# Fitting a nanobody to an acidic edge of a YdhG-like protein

A surface rich in carboxylates and exposed backbone is awkward to bind, because every polar group that gives up water needs something in return. This site on a YdhG-like domain-containing protein from Bacteroidota is such a surface: a helix ends in a proline-bearing loop, which runs into an acidic strand. All structures and binding outcomes here are computed, and none is measured.

Target sequence: MKNEKKNIQNVDDYLATLTPDQQRHLEKIRELVLSASPELEEGLNYSTPAYRTNGKLVVGIAAAKRHTGFYVMSEAVMNQFKDRLMEYELAKTSFSIPLDKVPSAELVKQIVLARTTENSNGKSKSTSK

Starting nanobody: QVQLQESGGGLVQAGGSLRLSCAASGTGFSRYNMGWYRQAPGKQREWVAGITPGGSTAYADFVKGRFTISRDNAKNTVFLQMNSLKPEDTAVYYCNRRTWDRNGNYGPWGKGTQVTVSS

Folding the sequences together gives this model.
């Protein structure tokens, strides 16, 4: 049996399941997220890349066919940044980054810091994800 | 699957310096945030310092200005330069990738390296 199904245990395993274009794009976004704070911890949430500070989820990312989904996991933080996210398709707690776009490092950092601050205040409404 | 080996600890007088090293086995080291942690007897393990793949750093307040974290991605190694050591720094020091596993647990952990600062 040469086609054993690989269990996804970490973000590198997740990346290996993607097409070259998806992998390239998600790795760019991953790098922006990790660069936002040395305190970030990386893992999987529902088999997709997710990031925590102090054990609490901050953001997540996942590849789709023609975009990378960026999961803010907070309606309040999404609303805080919605004017700066107008070029993307928005959902209640996430936005879609087309494969031909990459958000600024500054924007990603501010979203990560806003989520970290929200978690420190104990006010995240999306904790049940 | 990842193994971590800390070294460089020892006995030092207060005010002294030590340089800790952490060798990580496995591929992909250069893509992870890395951290140093410490655990004193009877205390919980606490974060000391972190470093991104690109070299951005952060430090716990209790070590600010005295410790410097660095990394050598080609050698899969993370370092902690510890200066102006105090007896309160006495602990076992651990390095780790800042990752959690499928069960939500942080790890794996190495055996650590003992740092003892005499007054």
């Amino acid at each position: 049996m040469k086609n054993e199904k690989k269990n996804i245990q970490n973000v590198d395993d997740y990346l290996a399941t993607l097409t070259p274009d998806q992998q390239r794009h998600l790795e760019k976004i991953r790098e922006l997220v990790l660069s936002a704070s040395p305190e970030l911890e990386e893992g999987l949430n529902y088999s997709t890349p997710a990031y925590r500070t102090n054990g609490k989820l901050v953001v997540g990312i996942a590849a789709a066919k023609r975009h990378t989904g960026f999961y803010v996991m907070s309606e309040a933080v999404m609303n805080q940044f919605k004017d700066r996210l107008m070029e993307y398709e928005l959902a209640k707690t996430s936005f879609s980054i087309p494969l031909d776009k990459v958000p600024s490092a500054e924007l990603v950092k501010q979203i990560v810091l806003a989520r970290t601050t929200e978690n420190s205040n104990g006010k995240s409404k999306s904790t049940s994800k | 699957q990842v193994q971590l080996q800390e070294s460089g600890g020892g006995l030092v007088q207060a005010g002294g310096s030590l340089r800790l090293s952490c060798a990580a086995s496995g591929t992909g080291f250069s893509r992870y945030n890395m951290g140093w942690y410490r655990q004193a007897p009877g205390k919980q393990r606490e974060w000391v310092a972190g470093i991104t793949p690109g070299g951005s750093t952060a430090y716990a307040d209790f070590v600010k200005g005295r410790f410097t974290i660095s990394r050598d991605n080609a050698k899969n190694t993370v370092f902690l330069q510890m200066n102006s050591l105090k007896p309160e720094d006495t602990a076992v020091y651990y390095c780790n990738r800042r990752t959690w596993d499928r069960n939500g647990n942080y790890g794996p952990w190495g055996k650590g390296t003992q740092v003892t600062v005499s007054s």

Numbering is sequential along each chain, without an antibody scheme. At the start, the binder's CDR1 meets target D12 and the S37–L40 loop, CDR2 rests on target P38, and CDR3 follows the strand from target E41 to L44. Each mutant is built on the best design so far, the baseline, and compared with it.

## 1. Position 106

With Y to L at position 106, in CDR3, the binder's predicted affinity rises. The tyrosine packs on target E41 and hydrogen-bonds to it. Leucine keeps only the packing, while the backbone of binder G104 gains a hydrogen bond to target R52. The smaller side chain may let the loop settle better. L106 joins the baseline.

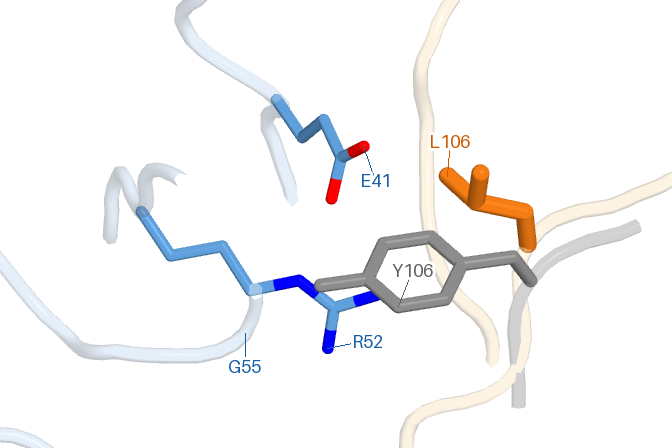
Y to L at position 106, with the old side chain gray, the new one orange, and target E41, R52 and G55 blue. These views use one predicted model apiece and draw its polar contacts as dashes; the text follows the consensus of the predictions, so the two can differ.

## 2. Position 54

G to S at position 54, in CDR2, produces roughly equivalent predicted binding. Glycine has no steady contact, and serine only grazes target S35. Binder P53 now packs on target L34, but these additions apparently count for little, and the baseline keeps glycine.

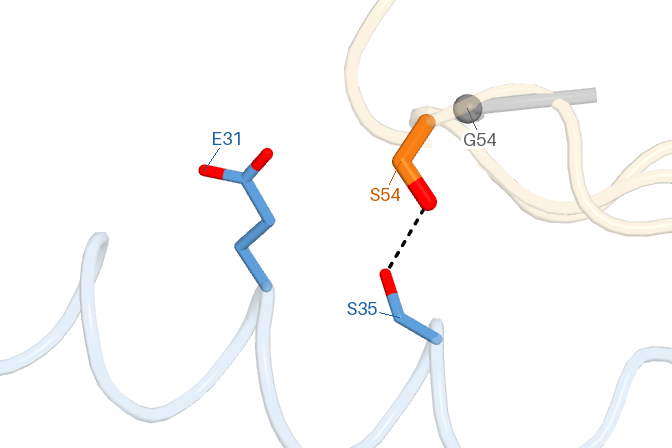
G to S at position 54, with target E31 and S35.

## 3. Position 52

All told, the mutant with T to Y at position 52, in CDR2, is predicted to bind far more weakly. Threonine packs on target S35 and P38. Tyrosine reaches L34 as well, but binder N33 loses its hydrogen bond to the backbone of target S37. The ring probably props the binder away from the loop, and it is dropped.

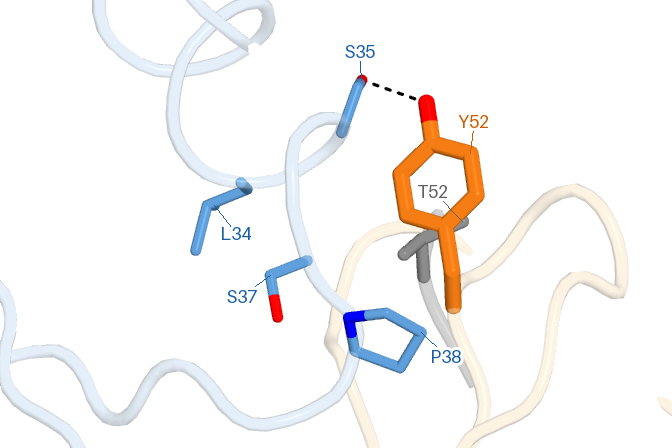
T to Y at position 52, with target L34, S35, S37 and P38.

## 4. Positions 50 and 98

G to D at position 50, in CDR2, with R to G at position 98, in CDR3, severely impairs predicted binding. No reliable pose emerges. In the baseline, G50 brushes target P38, while R98 hydrogen-bonds to the target's P38–L40 backbone and forms a salt bridge with E41. Added negative charge near an acidic loop could hurt, as could losing the arginine or loosening CDR3. The effects cannot be separated, and neither mutation is kept.

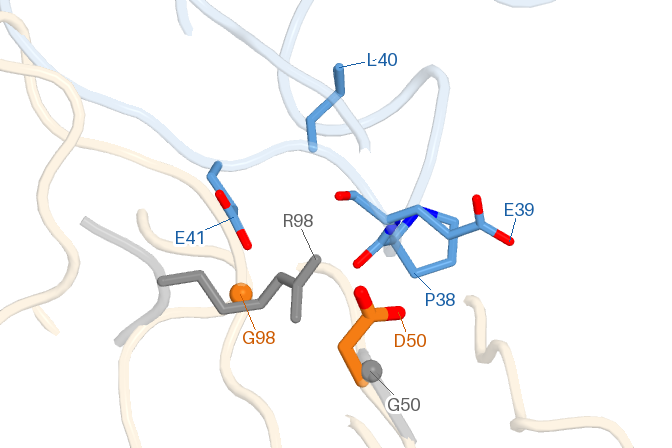
G to D at position 50 and R to G at position 98, laid onto the earlier design's pose, with target P38, E39, L40 and E41.

## 5. Positions 102 and 106

R to D at position 102 with L to Q at position 106, both in CDR3, leaves predicted binding about unchanged. The arginine's hydrogen bond to the backbone of target I8 gives way to a glancing contact with Q9, and glutamine hardly reaches target E41, where leucine packs. Binder R98 also loses its bonds to the target's P38 and L40 backbone. The contacts do not explain why this costs so little. The baseline stands.

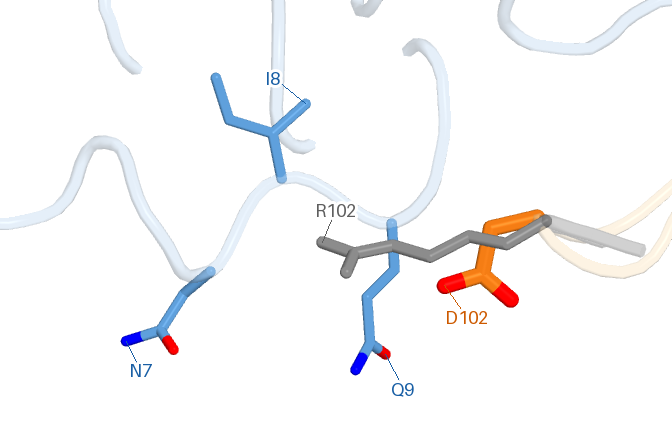
R to D at position 102, with target N7, I8 and Q9.

## 6. Position 52

With T to E at position 52, predicted affinity falls steeply, and the complex has no dependable pose. Where threonine sits against target S35 and P38, glutamate would bring extra length and a charge with no obvious partner. Either could be the trouble, and threonine stays.

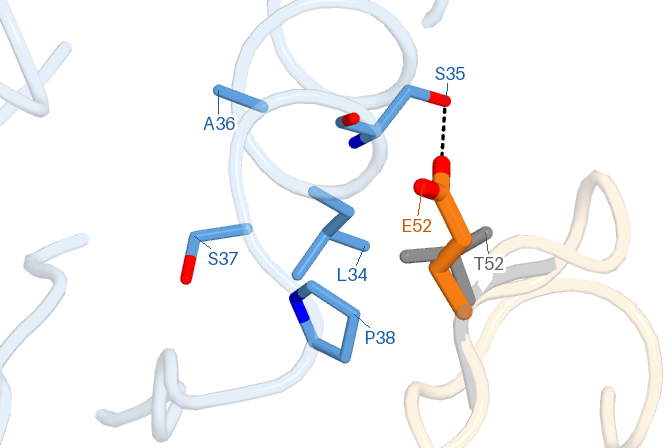
T to E at position 52, with target residues L34 through P38.

## 7. Positions 97 and 100

R to H at position 97 with W to Y at position 100, both in CDR3, produces much looser predicted binding and no trustworthy pose. R97 only skims target N10. W100, however, lies across target E41–L44, A50–R52 and L57, and hydrogen-bonds to the backbone of E42 and L44. That makes the tryptophan the likelier loss, though this pair cannot establish it. Both mutations are dropped.

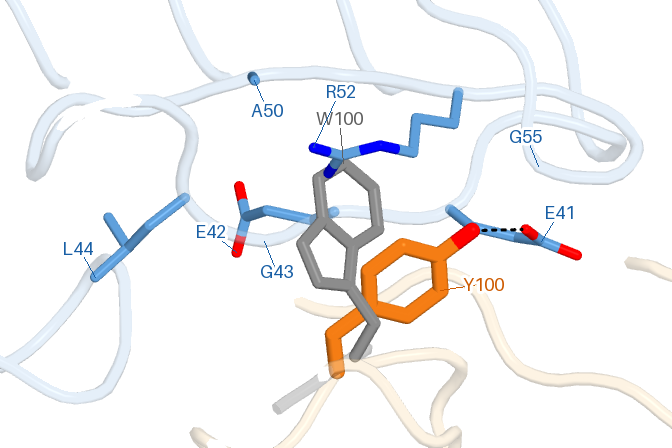
W to Y at position 100, with target E41 through L44, A50, R52 and G55.

## 8. Position 100

The mutant with W to D at position 100 is predicted to bind far more weakly, and cannot be placed with confidence. This time the tryptophan is replaced alone. Aspartate cannot cover the strand surface as the indole does, and it would put a carboxylate near target E41 and E42. W100 stays.

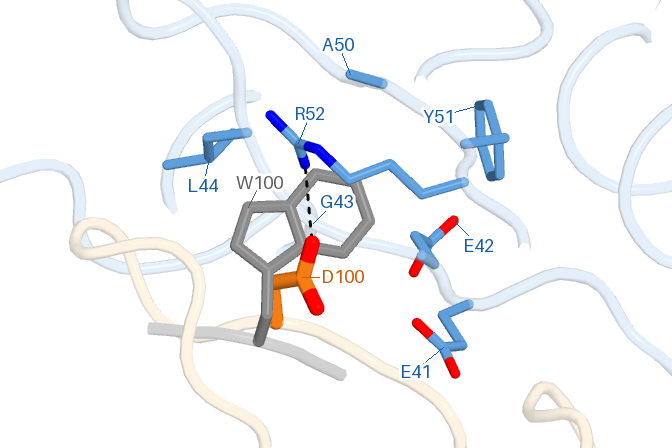
W to D at position 100, with target E41 through L44 and A50 through R52.

## 9. Positions 98 and 102

R to P at position 98 with R to T at position 102 improves predicted binding. Proline gives up the salt bridge to target E41 and the bonds to the P38–L40 backbone, but keeps the packing on E41 and the main-chain hydrogen bond to E42. Threonine trades the bond to target I8 for packing on Q9.

Proline may hold CDR3 in a shape suited to the strand, which glycine in mutant 4 would not do. Neither mutation is tested alone, so the credit belongs to the pair, and both enter the baseline.

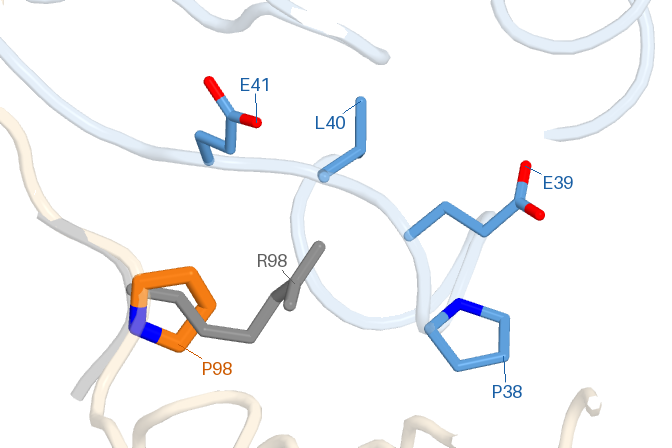
R to P at position 98, with target P38, E39, L40 and E41.

## 10. Position 33

N to G at position 33, in CDR1, greatly weakens predicted binding, leaving no reliable pose. The asparagine hydrogen-bonds to the backbone of target S37. Glycine has no side chain to offer and also makes the loop more flexible, so CDR1 probably loses an anchor. N33 is retained.

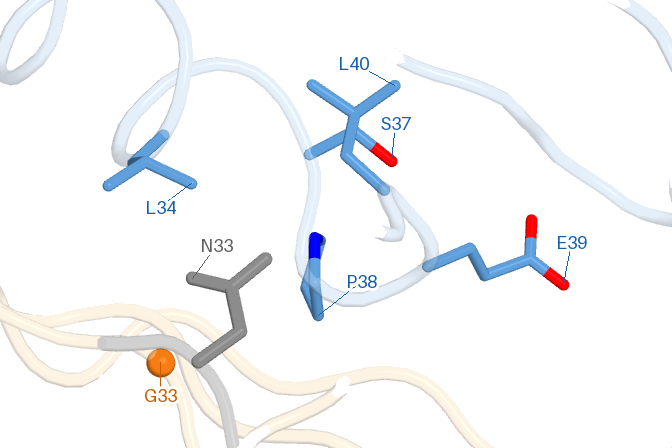
N to G at position 33, with target L34 and S37 through L40.

## 11. Positions 100 and 106

With W to F at position 100 and L to Y at position 106, predicted affinity drops sharply. Phenylalanine keeps the main-chain bond to target E42 and packs on E41–G43 and R52. It no longer covers L44, A50, Y51 or L57, and without a ring NH it loses the bond to the L44 backbone.

Tyrosine regains its hydrogen bond to target E41, and binder N33 now packs on target L34, but neither compensates. Since Y106 undoes an earlier gain, both mutations may contribute. Neither is kept.

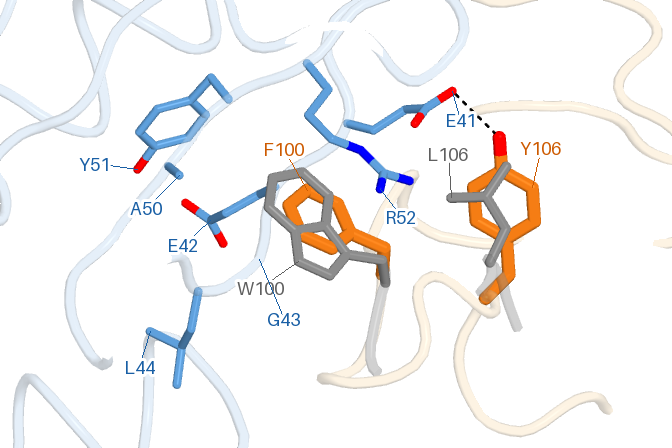
W to F at position 100 and L to Y at position 106, with target E41 through L44 and A50 through R52.

## 12. Position 100

W to H at position 100 produces far looser predicted binding, with no credible pose. Histidine has a ring NH, but it is too small to span the surface from target E41 to L57. The site seems to need the indole's breadth, probably along with its well-placed donor, so the baseline keeps W100.

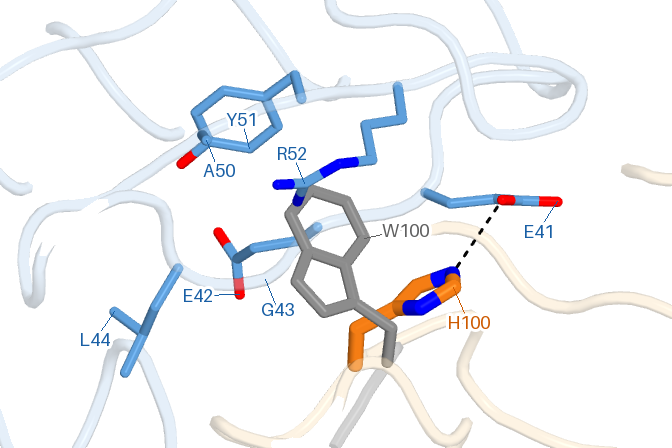
W to H at position 100, with target E41 through L44 and A50 through R52.

## 13. Position 52

The mutant with T to S at position 52 is predicted to bind more strongly. Threonine packs on target P38, whereas serine only brushes L34, S35 and P38. The gains appear in CDR1: binder N33 packs on target L34 and hydrogen-bonds to the P38 backbone, and the backbone of binder R31 bonds to target R30. Removing a methyl group seems to let the neighboring loop seat more closely. S52 joins the baseline.

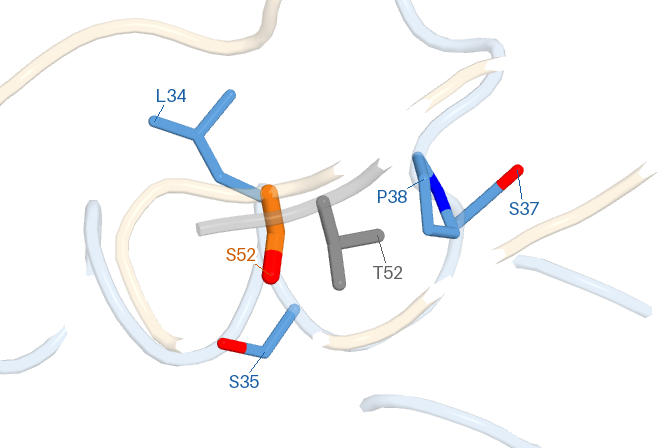
T to S at position 52, with target L34, S35, S37 and P38.

## 14. Position 52

S to H at position 52 impairs predicted binding. Histidine packs on target S35, which serine only grazes, but the CDR1 contacts just gained with target R30, L34 and P38 disappear. As with tyrosine and glutamate, a larger side chain seems to get in the way. Serine stays.

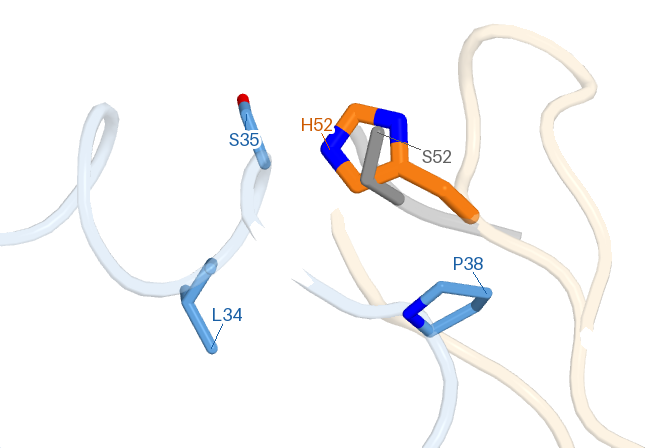
S to H at position 52, with target L34, S35 and P38.

## 15. Position 54

G to S at position 54, now beside S52, leaves predicted binding essentially unchanged. Where glycine makes no steady contact, serine hydrogen-bonds to target S35, and binder T99 gains packing on target E42. An exposed hydrogen bond may do little more than replace one to water. The mutation is not carried forward.

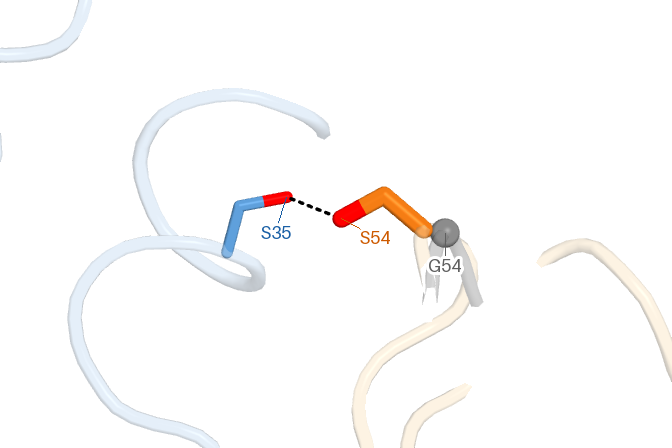
G to S at position 54, with target S35.

## 16. Position 51

With I to L at position 51, in CDR2, predicted affinity falls. Both side chains make only light contact with target P38, and binder S52 even gains packing on target S35. The contacts do not account for the loss, which might arise within the nanobody itself. I51 is retained.

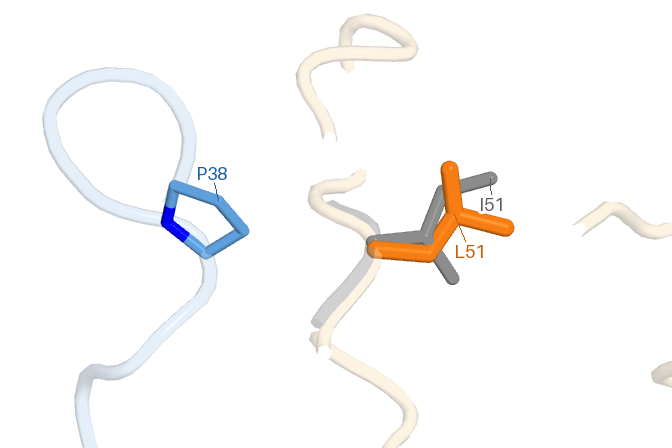
I to L at position 51, with target P38.

## What this target asks of a binder

The best design is mutant 13, which carries S52, P98, T102 and L106. It has a confidently modelled interface and is predicted to bind far better than the starting nanobody.

Final nanobody: QVQLQESGGGLVQAGGSLRLSCAASGTGFSRYNMGWYRQAPGKQREWVAGISPGGSTAYADFVKGRFTISRDNAKNTVFLQMNSLKPEDTAVYYCNRPTWDTNGNLGPWGKGTQVTVSS

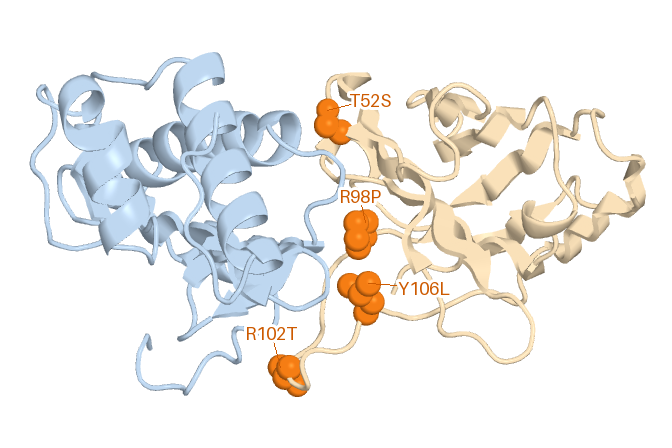
The final complex, with the target pale blue, the binder pale orange, and side chains that differ from the start as orange spheres.

The predictions favor two anchors in the binder: tryptophan at 100, covering the target's strands and bonding to the L44 backbone, and asparagine at 33, bonding to the backbone at target P38 and L40. Around them, binder R31 forms salt bridges with target D12 and E27, Y32 bonds to D12, and W47, P53 and A58 pack on E39, L34 and P38, respectively. None of these supporting residues is varied, so their importance is untested.

Elsewhere the models prefer compact, uncharged side chains: serine at 52, leucine at 106, and proline at 98 paired with threonine at 102. They favor keeping isoleucine at 51, and accept glycine or serine at 54. They argue against bulk at 52, a smaller residue at 100, glycine at 33, and aspartate at 50 combined with glycine at 98. Acidic as the site is, the predictions favor close fit and backbone hydrogen bonds, and do not require a salt bridge to target E41.